# Mutating a nanobody against a 2-oxoacid dehydrogenase acyltransferase domain

Target sequence: MRKTVASRLTEAKQNVPHFYLRKEIIIDELLIVRSRMNEHLAKTNSKLSINDFIIKACALALQAVPAANSVWAGDKILQLKPSDIAIAVAVEDGLFTPVIRDAEAKTLSNLSKEMKELAEKARSKKLMPNEYQGGSFSISNLGMFGIDNFDAVINPPHGAILAVGAGLKKPIVNEDNTITIASVMSLTLSVDHRVIDGALGAELMQNITKYLEDPVLMMA

Starting nanobody sequence: QVQLQESGGGLVQAGGSLRLSCAVSGSTVIISLMGWYRQAPGKQREFVASIFGSGFPSYRDSVKGRFTISRDNAKNTVYLQMNSLKPEDTAVYYCNAAAVPEDSWDEVVFYWGQGTQVTVSS

The two are predicted to dock like this:
Amino acid sequence: MRKTVASRLTEAKQNVPHFYLRKEIIIDELLIVRSRMNEHLAKTNSKLSINDFIIKACALALQAVPAANSVWAGDKILQLKPSDIAIAVAVEDGLFTPVIRDAEAKTLSNLSKEMKELAEKARSKKLMPNEYQGGSFSISNLGMFGIDNFDAVINPPHGAILAVGAGLKKPIVNEDNTITIASVMSLTLSVDHRVIDGALGAELMQNITKYLEDPVLMMA
Amino acid sequence: QVQLQESGGGLVQAGGSLRLSCAVSGSTVIISLMGWYRQAPGKQREFVASIFGSGFPSYRDSVKGRFTISRDNAKNTVYLQMNSLKPEDTAVYYCNAAAVPEDSWDEVVFYWGQGTQVTVSS
């Protein structure tokens, strides 16, 4: 496990030209939407995490920016149709990246249930190869470790990876120059610059943040 | 001490219009959701409309097309434009605001105004 991870990380740092885009987003609306949905879902013993919304936002953003839904295939770019999103899961002796297929087509509650199942399989070492291979896009969340932001290493052949930092309470400056406290989260998008140029990466990030800052758009 | 101040209620003939406003003061946190509820005598308080800071509105079905909710984020103020009023719209209208407190990630706090009377005569 560790030798395979070391080989992949070395290959990524040597061969993948990384380009990074960072943005802070206000998540107060997201927290309210999640809280209201979880009140309803408590009747069925289900609970949505912030990560479930992040996965869905990325899936929808890749549909809005299809050219970014791409992988490097040795000497060419392959564009995928579905939003197949890999999520990094730390396990006892390594890192697995289970893949949620067709994430754009799944409800938040179904996506959440699938993620919980895949994470349990990862921790019990029961993931099949078809459950952690493929996709075009990865998410790595280190917010639970108190990390504000980080520059994630792309998992080849994916075209991009989103690094998710901790939620922080921060003062923001309103349009009338008054100060209020908001819940803020830092996102860093790493792109393979052979696959995704700066303008395309910016468009992808703009769509991700649009959904996360206006989360009712994900409910349609 | 978050305070909500409603204004704009009153008496109007059926088919007429009123514009309610509600200013929120005293909040240290961003007010992410504002809206209106109403309560007629002997009935339960019911949802009328709400709007997120992002501008996304929601409406009770019976008021869609007649009522328009909007907000001015700079003034922390929500408005309810009520057109084509009907006698069944007669109620006390309560302003409502929701926020995540500065010491919470999972808790939502709701604040309520004192209410403003809207009476629609035949």
């Amino acid at each position: 496990m560790r030798k395979t991870v070391a080989s992949r990380l070395t290959e990524a740092k040597q061969n993948v030209p990384h380009f990074y885009l960072r943005k802070e987003i206000i998540i107060d609306e997201l927290l309210i939407v999640r809280s209201r949905m979880n009140e309803h879902l408590a009747k069925t013993n289900s609970k949505l995490s912030i990560n479930d919304f992040i996965i869905k936002a990325c899936a929808l953003a890749l549909q809005a920016v299809p050219a970014a839904n791409s992988v490097w295939a040795g000497d060419k770019i392959l564009q995928l149709k579905p939003s197949d999103i890999a999520i990094a899961v730390a396990v006892e002796d390594g890192l697995f990246t289970p893949v949620i297929r067709d994430a754009e087509a799944k409800t938040l509650s179904n996506l959440s249930k699938e993620m919980k199942e895949l994470a349990e399989k990862a921790r019990s070492k029961k993931l099949m190869p078809n459950e952690y291979q493929g996709g075009s896009f990865s998410i790595s969340n280190l917010g639970m470790f108190g990390i504000d932001n980080f520059d994630a290493v792309i998992n080849p052949p994916h075209g991009a990876i989103l690094a998710v930092g901790a939620g922080l309470k921060k003062p923001i400056v309103n349009e009338d120059n008054t100060i209020t406290i908001a819940s803020v989260m830092s996102l860093t998008l790493s792109v393979d610059h052979r696959v995704i140029d700066g303008a395309l990466g910016a468009e992808l990030m703009q769509n991700i943040t649009k959904y996360l800052e206006d989360p009712v758009l994900m409910m349609a | 001490q978050v305070q909500l101040q409603e204004s704009g209620g009153g008496l109007v003939q059926a088919g007429g219009s009123l514009r309610l406003s509600c200013a929120v003061s005293g909040s240290t946190v961003i007010i992410s959701l504002m809206g209106w509820y109403r309560q007629a005598p002997g009935k339960q308080r019911e949802f009328v409309a709400s709007i997120f800071g992002s501008g996304f509105p929601s409406y009770r079905d019976s008021v869609k097309g007649r009522f328009t909710i909007s907000r001015d984020n700079a003034k922390n103020t929500v408005y309810l434009q009520m057109n084509s009023l009907k006698p069944e719209d007669t109620a006390v209208y309560y302003c409502n605001a929701a926020a995540v407190p500065e010491d919470s990630w999972d808790e939502v706090v709701f604040y309520w105004g004192q209410g403003t009377q809207v009476t629609v005569s035949s």

The target is a 2-oxoacid dehydrogenase acyltransferase catalytic domain-containing protein. The site spans its helix from Asp28 to Glu39, strand residues around Lys169 and Ile181, and a patch around Val216. Every structure and outcome here is predicted, and none is measured.

Each round mutates the incumbent, the best design so far. Residues belong to the binder unless marked as the target's, and numbering is sequential along each chain, without an antibody numbering scheme.

## Round 1: isoleucine 30 to serine, serine 32 to tyrosine, glutamate 102 to tyrosine

Quick check on this trio: predicted gain, loss, or wash?

Result: A large loss, with no reliable pose. In CDR1, Ile30 packs against target Asp28 and Ala182, and Ser32 against target Asp28 and Glu29; Glu102 in CDR3 touches target Ile181. Shrinking one side chain and enlarging the others may spoil the fit.

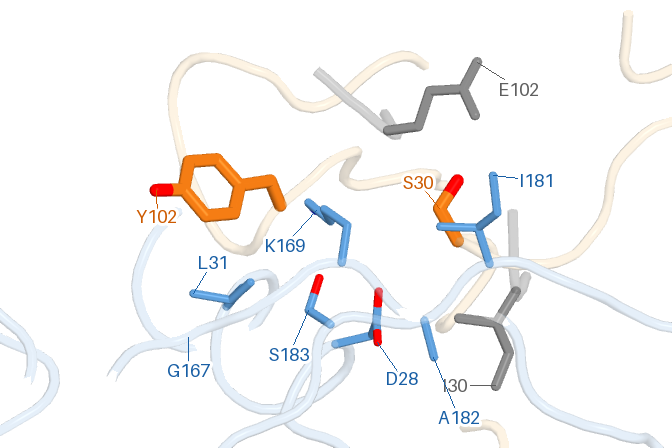
Ser30 and Tyr102 overlaid on the incumbent's pose near target Asp28 and Ile181, with old side chains gray, new ones orange and target residues blue. Only one of the repeated predictions is pictured each time, with dashes for its possible hydrogen bonds; the discussion ignores those that don't recur across predictions.

## Round 2: serine 32 to glutamate, glycine 53 to asparagine

Does this pair improve predicted affinity over the incumbent's?

Result: No, it is far poorer, and the pose is uncertain. Ser32 lies against target Asp28 and Glu29, which could repel a glutamate. Gly53 in CDR2 only grazes target Glu29, and its mutation's share is unknown.

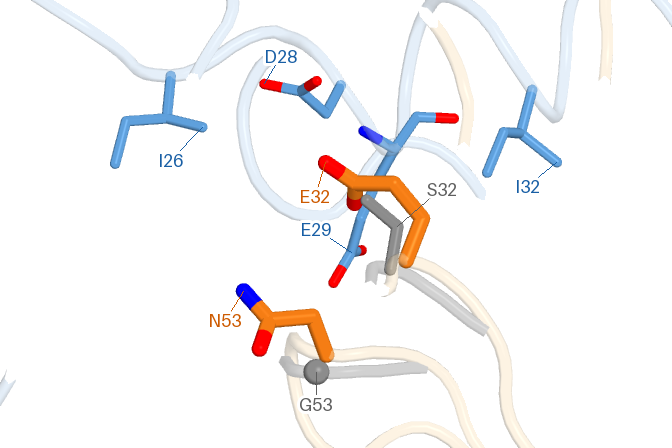
Glu32 and Asn53 overlaid on the incumbent's pose near target Asp28 and Glu29.

## Round 3: serine 32 to asparagine, alanine 98 to valine, valine 100 to proline

If built, would this variant be expected to outbind the incumbent?

Result: Probably not; it falls far short, without a dependable pose. In the incumbent, Ala98 brushes target Ile32 and Val100 packs against target Leu31. Proline may distort CDR3, or position 32 may lack room for even an uncharged replacement.

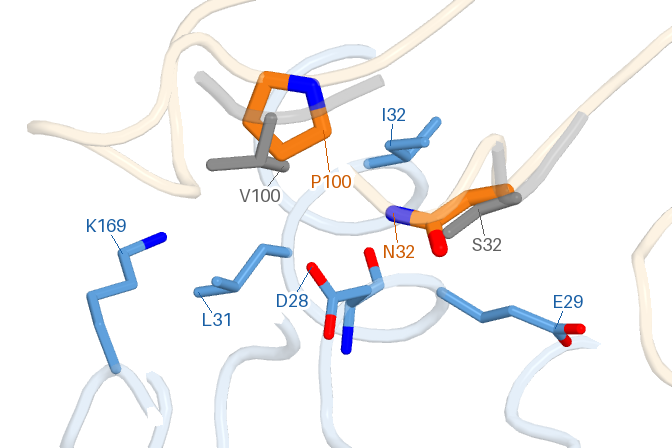
Asn32 and Pro100 overlaid on the incumbent's pose near target Asp28, Glu29 and Leu31.

## Round 4: valine 29 to alanine, aspartate 106 to asparagine, valine 108 to isoleucine

Choose a label for the predicted effect: beneficial, detrimental, or neutral.

Result: Strongly detrimental, with no convincing pose. Val29 and Val108 cover target Ile181 and Ile32 respectively, while Asp106 forms a salt bridge with target Arg34. Removing that charge and resizing both hydrophobic residues could each contribute.

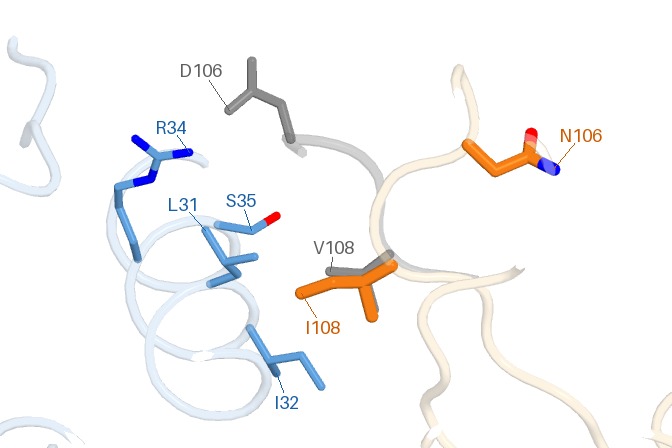
Asn106 and Ile108 overlaid on the incumbent's pose near target Ile32 and Arg34.

## Round 5: isoleucine 30 to arginine, glycine 53 to arginine

Is this pair a predicted gain, loss, or wash?

Result: A gain, and both mutations carry forward. Arg30 keeps the backbone hydrogen bond to target Ile181 and the old packing, then reaches further to target Ile26 and Ile172 and hydrogen-bonds to target Asn174. Arg53 adds a backbone hydrogen bond to target Glu29, although Ser54 loses some hydrogen bonding. Long, positive side chains plausibly suit this acidic neighborhood, but neither is tested alone.

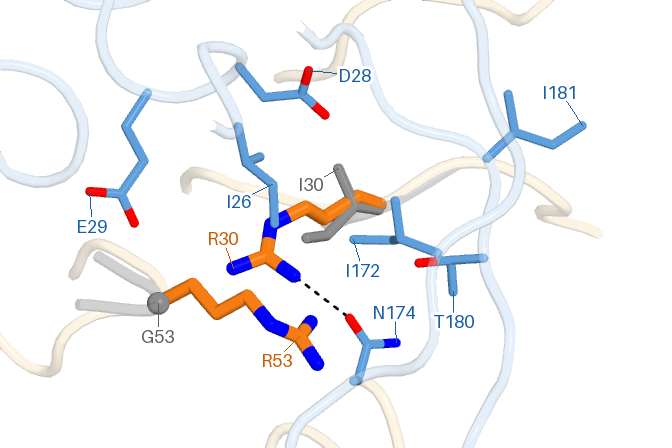
Arg30 and Arg53 with target Ile26, Glu29, Ile172 and Asn174.

## Round 6: phenylalanine 56 to arginine, alanine 99 to serine, phenylalanine 110 to aspartate

Do these mutations give better predicted affinity than the incumbent has?

Result: Yes, and this becomes the incumbent. Phe56 packs against target Val216; Arg56 retains that contact, reaches target Leu217 and forms a salt bridge with target Asp214. Asp110 pairs with target Arg36, where Phe110 has no lasting contact. Position 99 still only skims target Ile32, so the new charge pairs are the likeliest explanation.

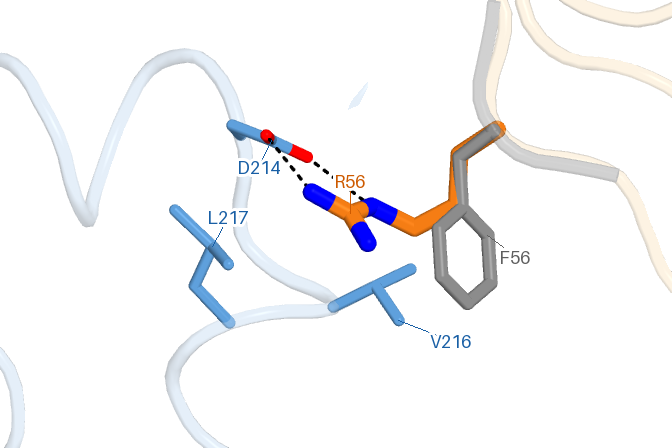
Arg56 with target Asp214, Val216 and Leu217.

## Round 7: threonine 28 to serine, arginine 56 to leucine, serine 104 to aspartate

Would this variant be expected to beat the incumbent at binding?

Result: Probably not; it falls well behind. Ser28 preserves the backbone bond to target Ile181, but Leu56 keeps only target Val216, giving up the salt bridge. Asp104 loses its backbone bond to target Lys169, as does Pro101. These lost polar contacts may account for the drop.

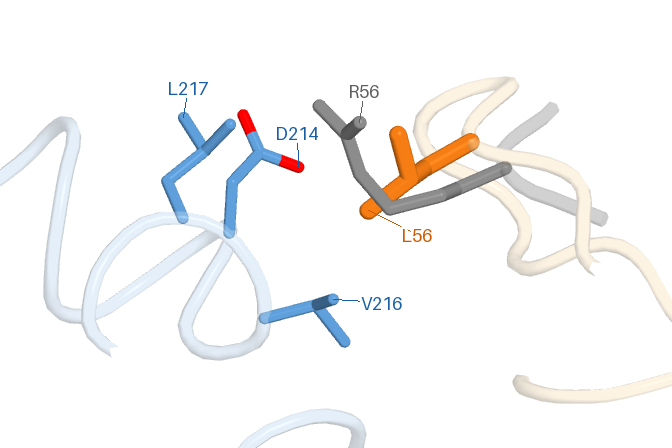
Leu56 with target Asp214, Val216 and Leu217.

## Round 8: leucine 33 to isoleucine

Is the predicted effect beneficial, detrimental, or neutral?

Result: Detrimental. Both side chains pack against target Ile32, but Phe52 now loses that residue and Val29 loses target Ile181. Branching nearer the backbone may shift the neighboring loops, at a cost that new CDR3 contacts do not repay.

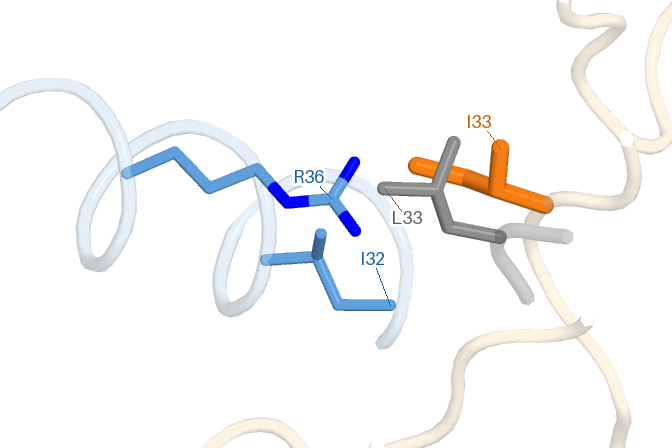
Ile33 with target Ile32 and Arg36.

## Round 9: phenylalanine 52 to arginine, arginine 56 to leucine, aspartate 106 to isoleucine

Quick check: predicted gain, loss, or wash?

Result: A large loss, and no trustworthy pose emerges. Phe52 covers target Glu29, Ile32, Val33 and Val216, a mostly hydrophobic surface that probably suits arginine poorly. Leu56 also cannot form a salt bridge with target Asp214. Asp106 makes only glancing contacts in this incumbent.

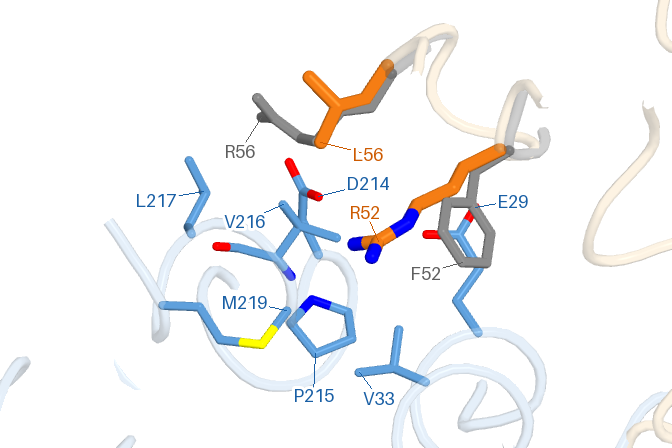
Arg52 and Leu56 overlaid on the incumbent's pose near target Val33, Asp214 and Val216.

## Round 10: arginine 53 to glycine, valine 100 to proline

Does this pair raise predicted affinity above the incumbent's?

Result: No, it is much poorer. Gly53 gives up Arg53's contacts with target Asn174 and Glu175, the latter a salt bridge. Pro100 still packs against target Leu31 but lacks valine's backbone bond to target Lys169. Arg30 and Phe52 also lose packing, suggesting a wider disturbance.

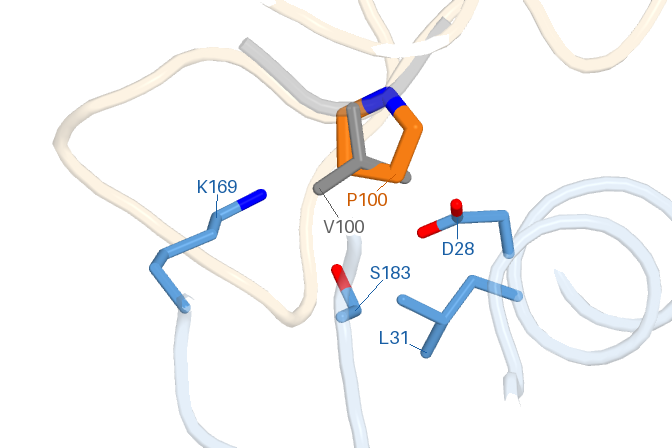
Pro100 with target Asp28, Leu31 and Lys169.

## Round 11: serine 104 to arginine

If built, would this variant be expected to bind better than the incumbent?

Result: Probably not; it falls short. The backbone bond to target Lys169 survives, and the longer side chain finds no partner. The contacts do not explain the decline.

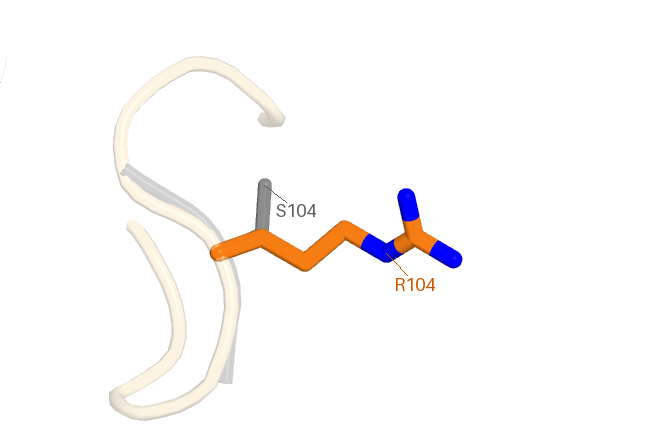
Arg104, with no target residue close enough to draw.

## Round 12: serine 32 to aspartate, phenylalanine 52 to arginine, serine 104 to leucine

Pick the predicted effect: beneficial, detrimental, or neutral.

Result: Strongly detrimental, with the pose unresolved. Asp32 would put negative charge beside target Asp28, Arg52 replaces the ring covering target Ile32 and Val33, and Leu104 alters a position whose backbone binds target Lys169. Any could be responsible.

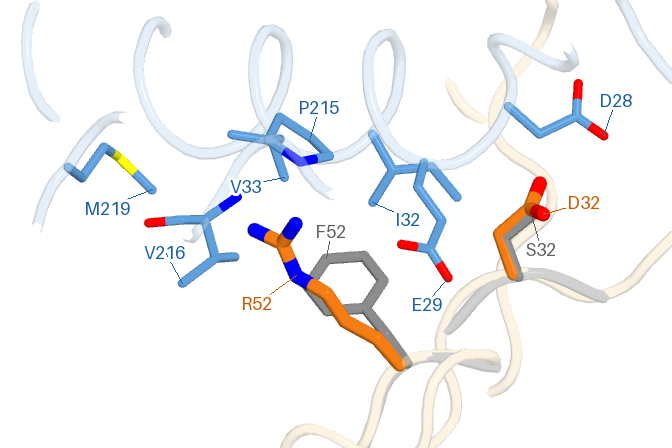
Asp32 and Arg52 overlaid on the incumbent's pose near target Asp28, Ile32 and Val33.

## Round 13: proline 101 to alanine

Predicted gain, loss, or wash?

Result: A gain, making this the incumbent. Ala101 keeps proline's backbone bond to target Lys169. Val100 picks up target Asp28 but loses its own bond to target Lys169, and Arg53 leaves target Glu175. The contacts offer no clear explanation; perhaps a less constrained CDR3 settles better.

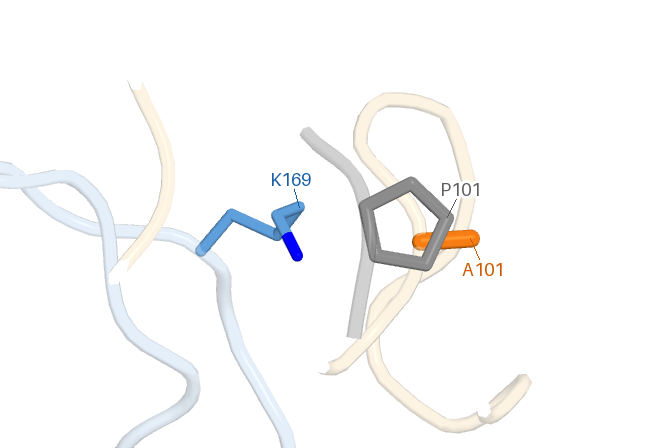
Ala101 with target Lys169.

## Round 14: leucine 33 to phenylalanine, serine 99 to tryptophan, tryptophan 105 to glutamine

Does this trio have better predicted affinity than the incumbent?

Result: No, far poorer. Trp105 nestles among target Ile27, Leu31, Gly167, Leu168 and Lys169, whereas Gln105 reaches only target Gly167 and Leu168. Phe33 adds target Arg36, Trp99 hardly engages, and CDR1 loses both backbone bonds to target Ile181. Losing the Trp105 ring is a plausible cause, though not isolated.

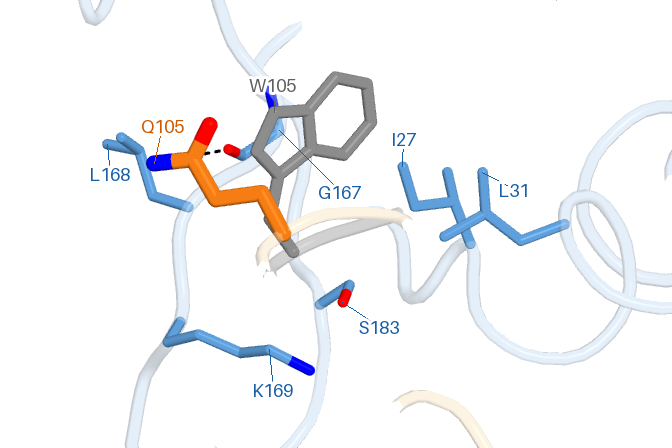
Gln105 with target Ile27, Leu31, Gly167 and Leu168.

## Round 15: arginine 53 to asparagine, arginine 56 to histidine

Would this variant be expected to outbind the incumbent?

Result: Probably not; they are about even, and the incumbent stays. Asn53 gives up target Asn174 and a salt bridge that Arg53 now makes with target Asp176. His56 keeps target Val216 and hydrogen-bonds to target Asp214. Neither salt bridge seems essential, and a hydrogen bond may suffice at position 56.

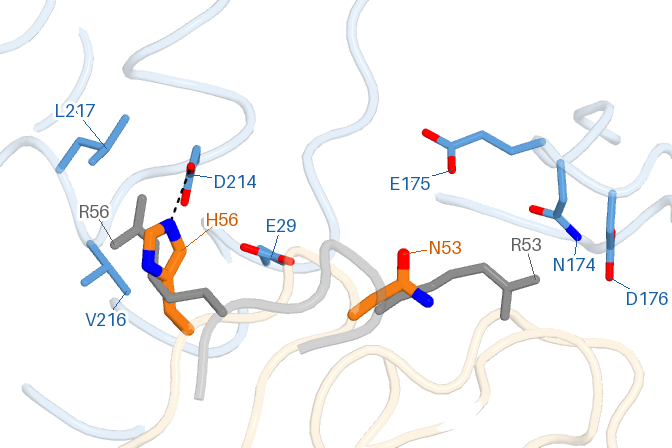
Asn53 and His56 with target Glu29, Asp176, Asp214 and Val216.

## What this target wants

The best design comes from round 13 and carries Arg30, Arg53, Arg56, Ser99, Ala101 and Asp110. It is predicted to bind far better than the start, with a confidently modelled interface.

Final sequence: QVQLQESGGGLVQAGGSLRLSCAVSGSTVRISLMGWYRQAPGKQREFVASIFRSGRPSYRDSVKGRFTISRDNAKNTVYLQMNSLKPEDTAVYYCNAASVAEDSWDEVVDYWGQGTQVTVSS

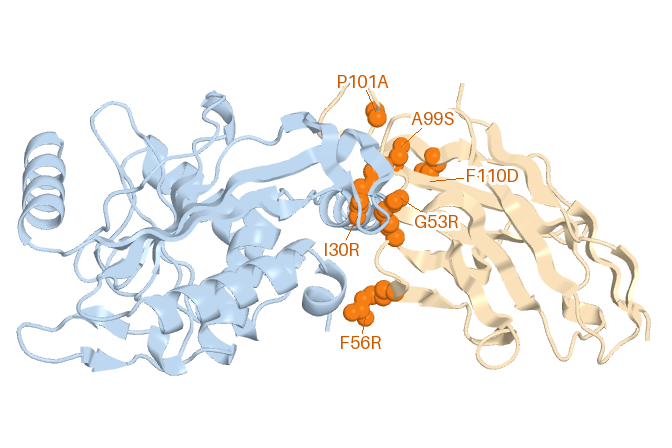
The final complex, with the target pale blue, the binder pale orange and mutated side chains as orange spheres.

The predictions favor backbone pairing of Thr28 and Arg30 with target Ile181, and of Ala101 and Ser104 with target Lys169. Hydrophobic cover comes from Leu33 and Phe52 on target Ile32, and from Val100 and Trp105 around target Leu31.

Around that core, they favor a long side chain at 30 reaching target Asn174, a residue at 56 that can bond to target Asp214, and an acid at 110 facing target Arg36. Positions 53 and 56 appear to accept polar alternatives to arginine, and alanine is preferred over proline at 101.

They disfavor isoleucine at 33 and arginine at 104. On weaker evidence, from combined mutations only, they also argue against enlarging Ser32, replacing Phe52 or Trp105, and placing leucine at 56 or proline at 100.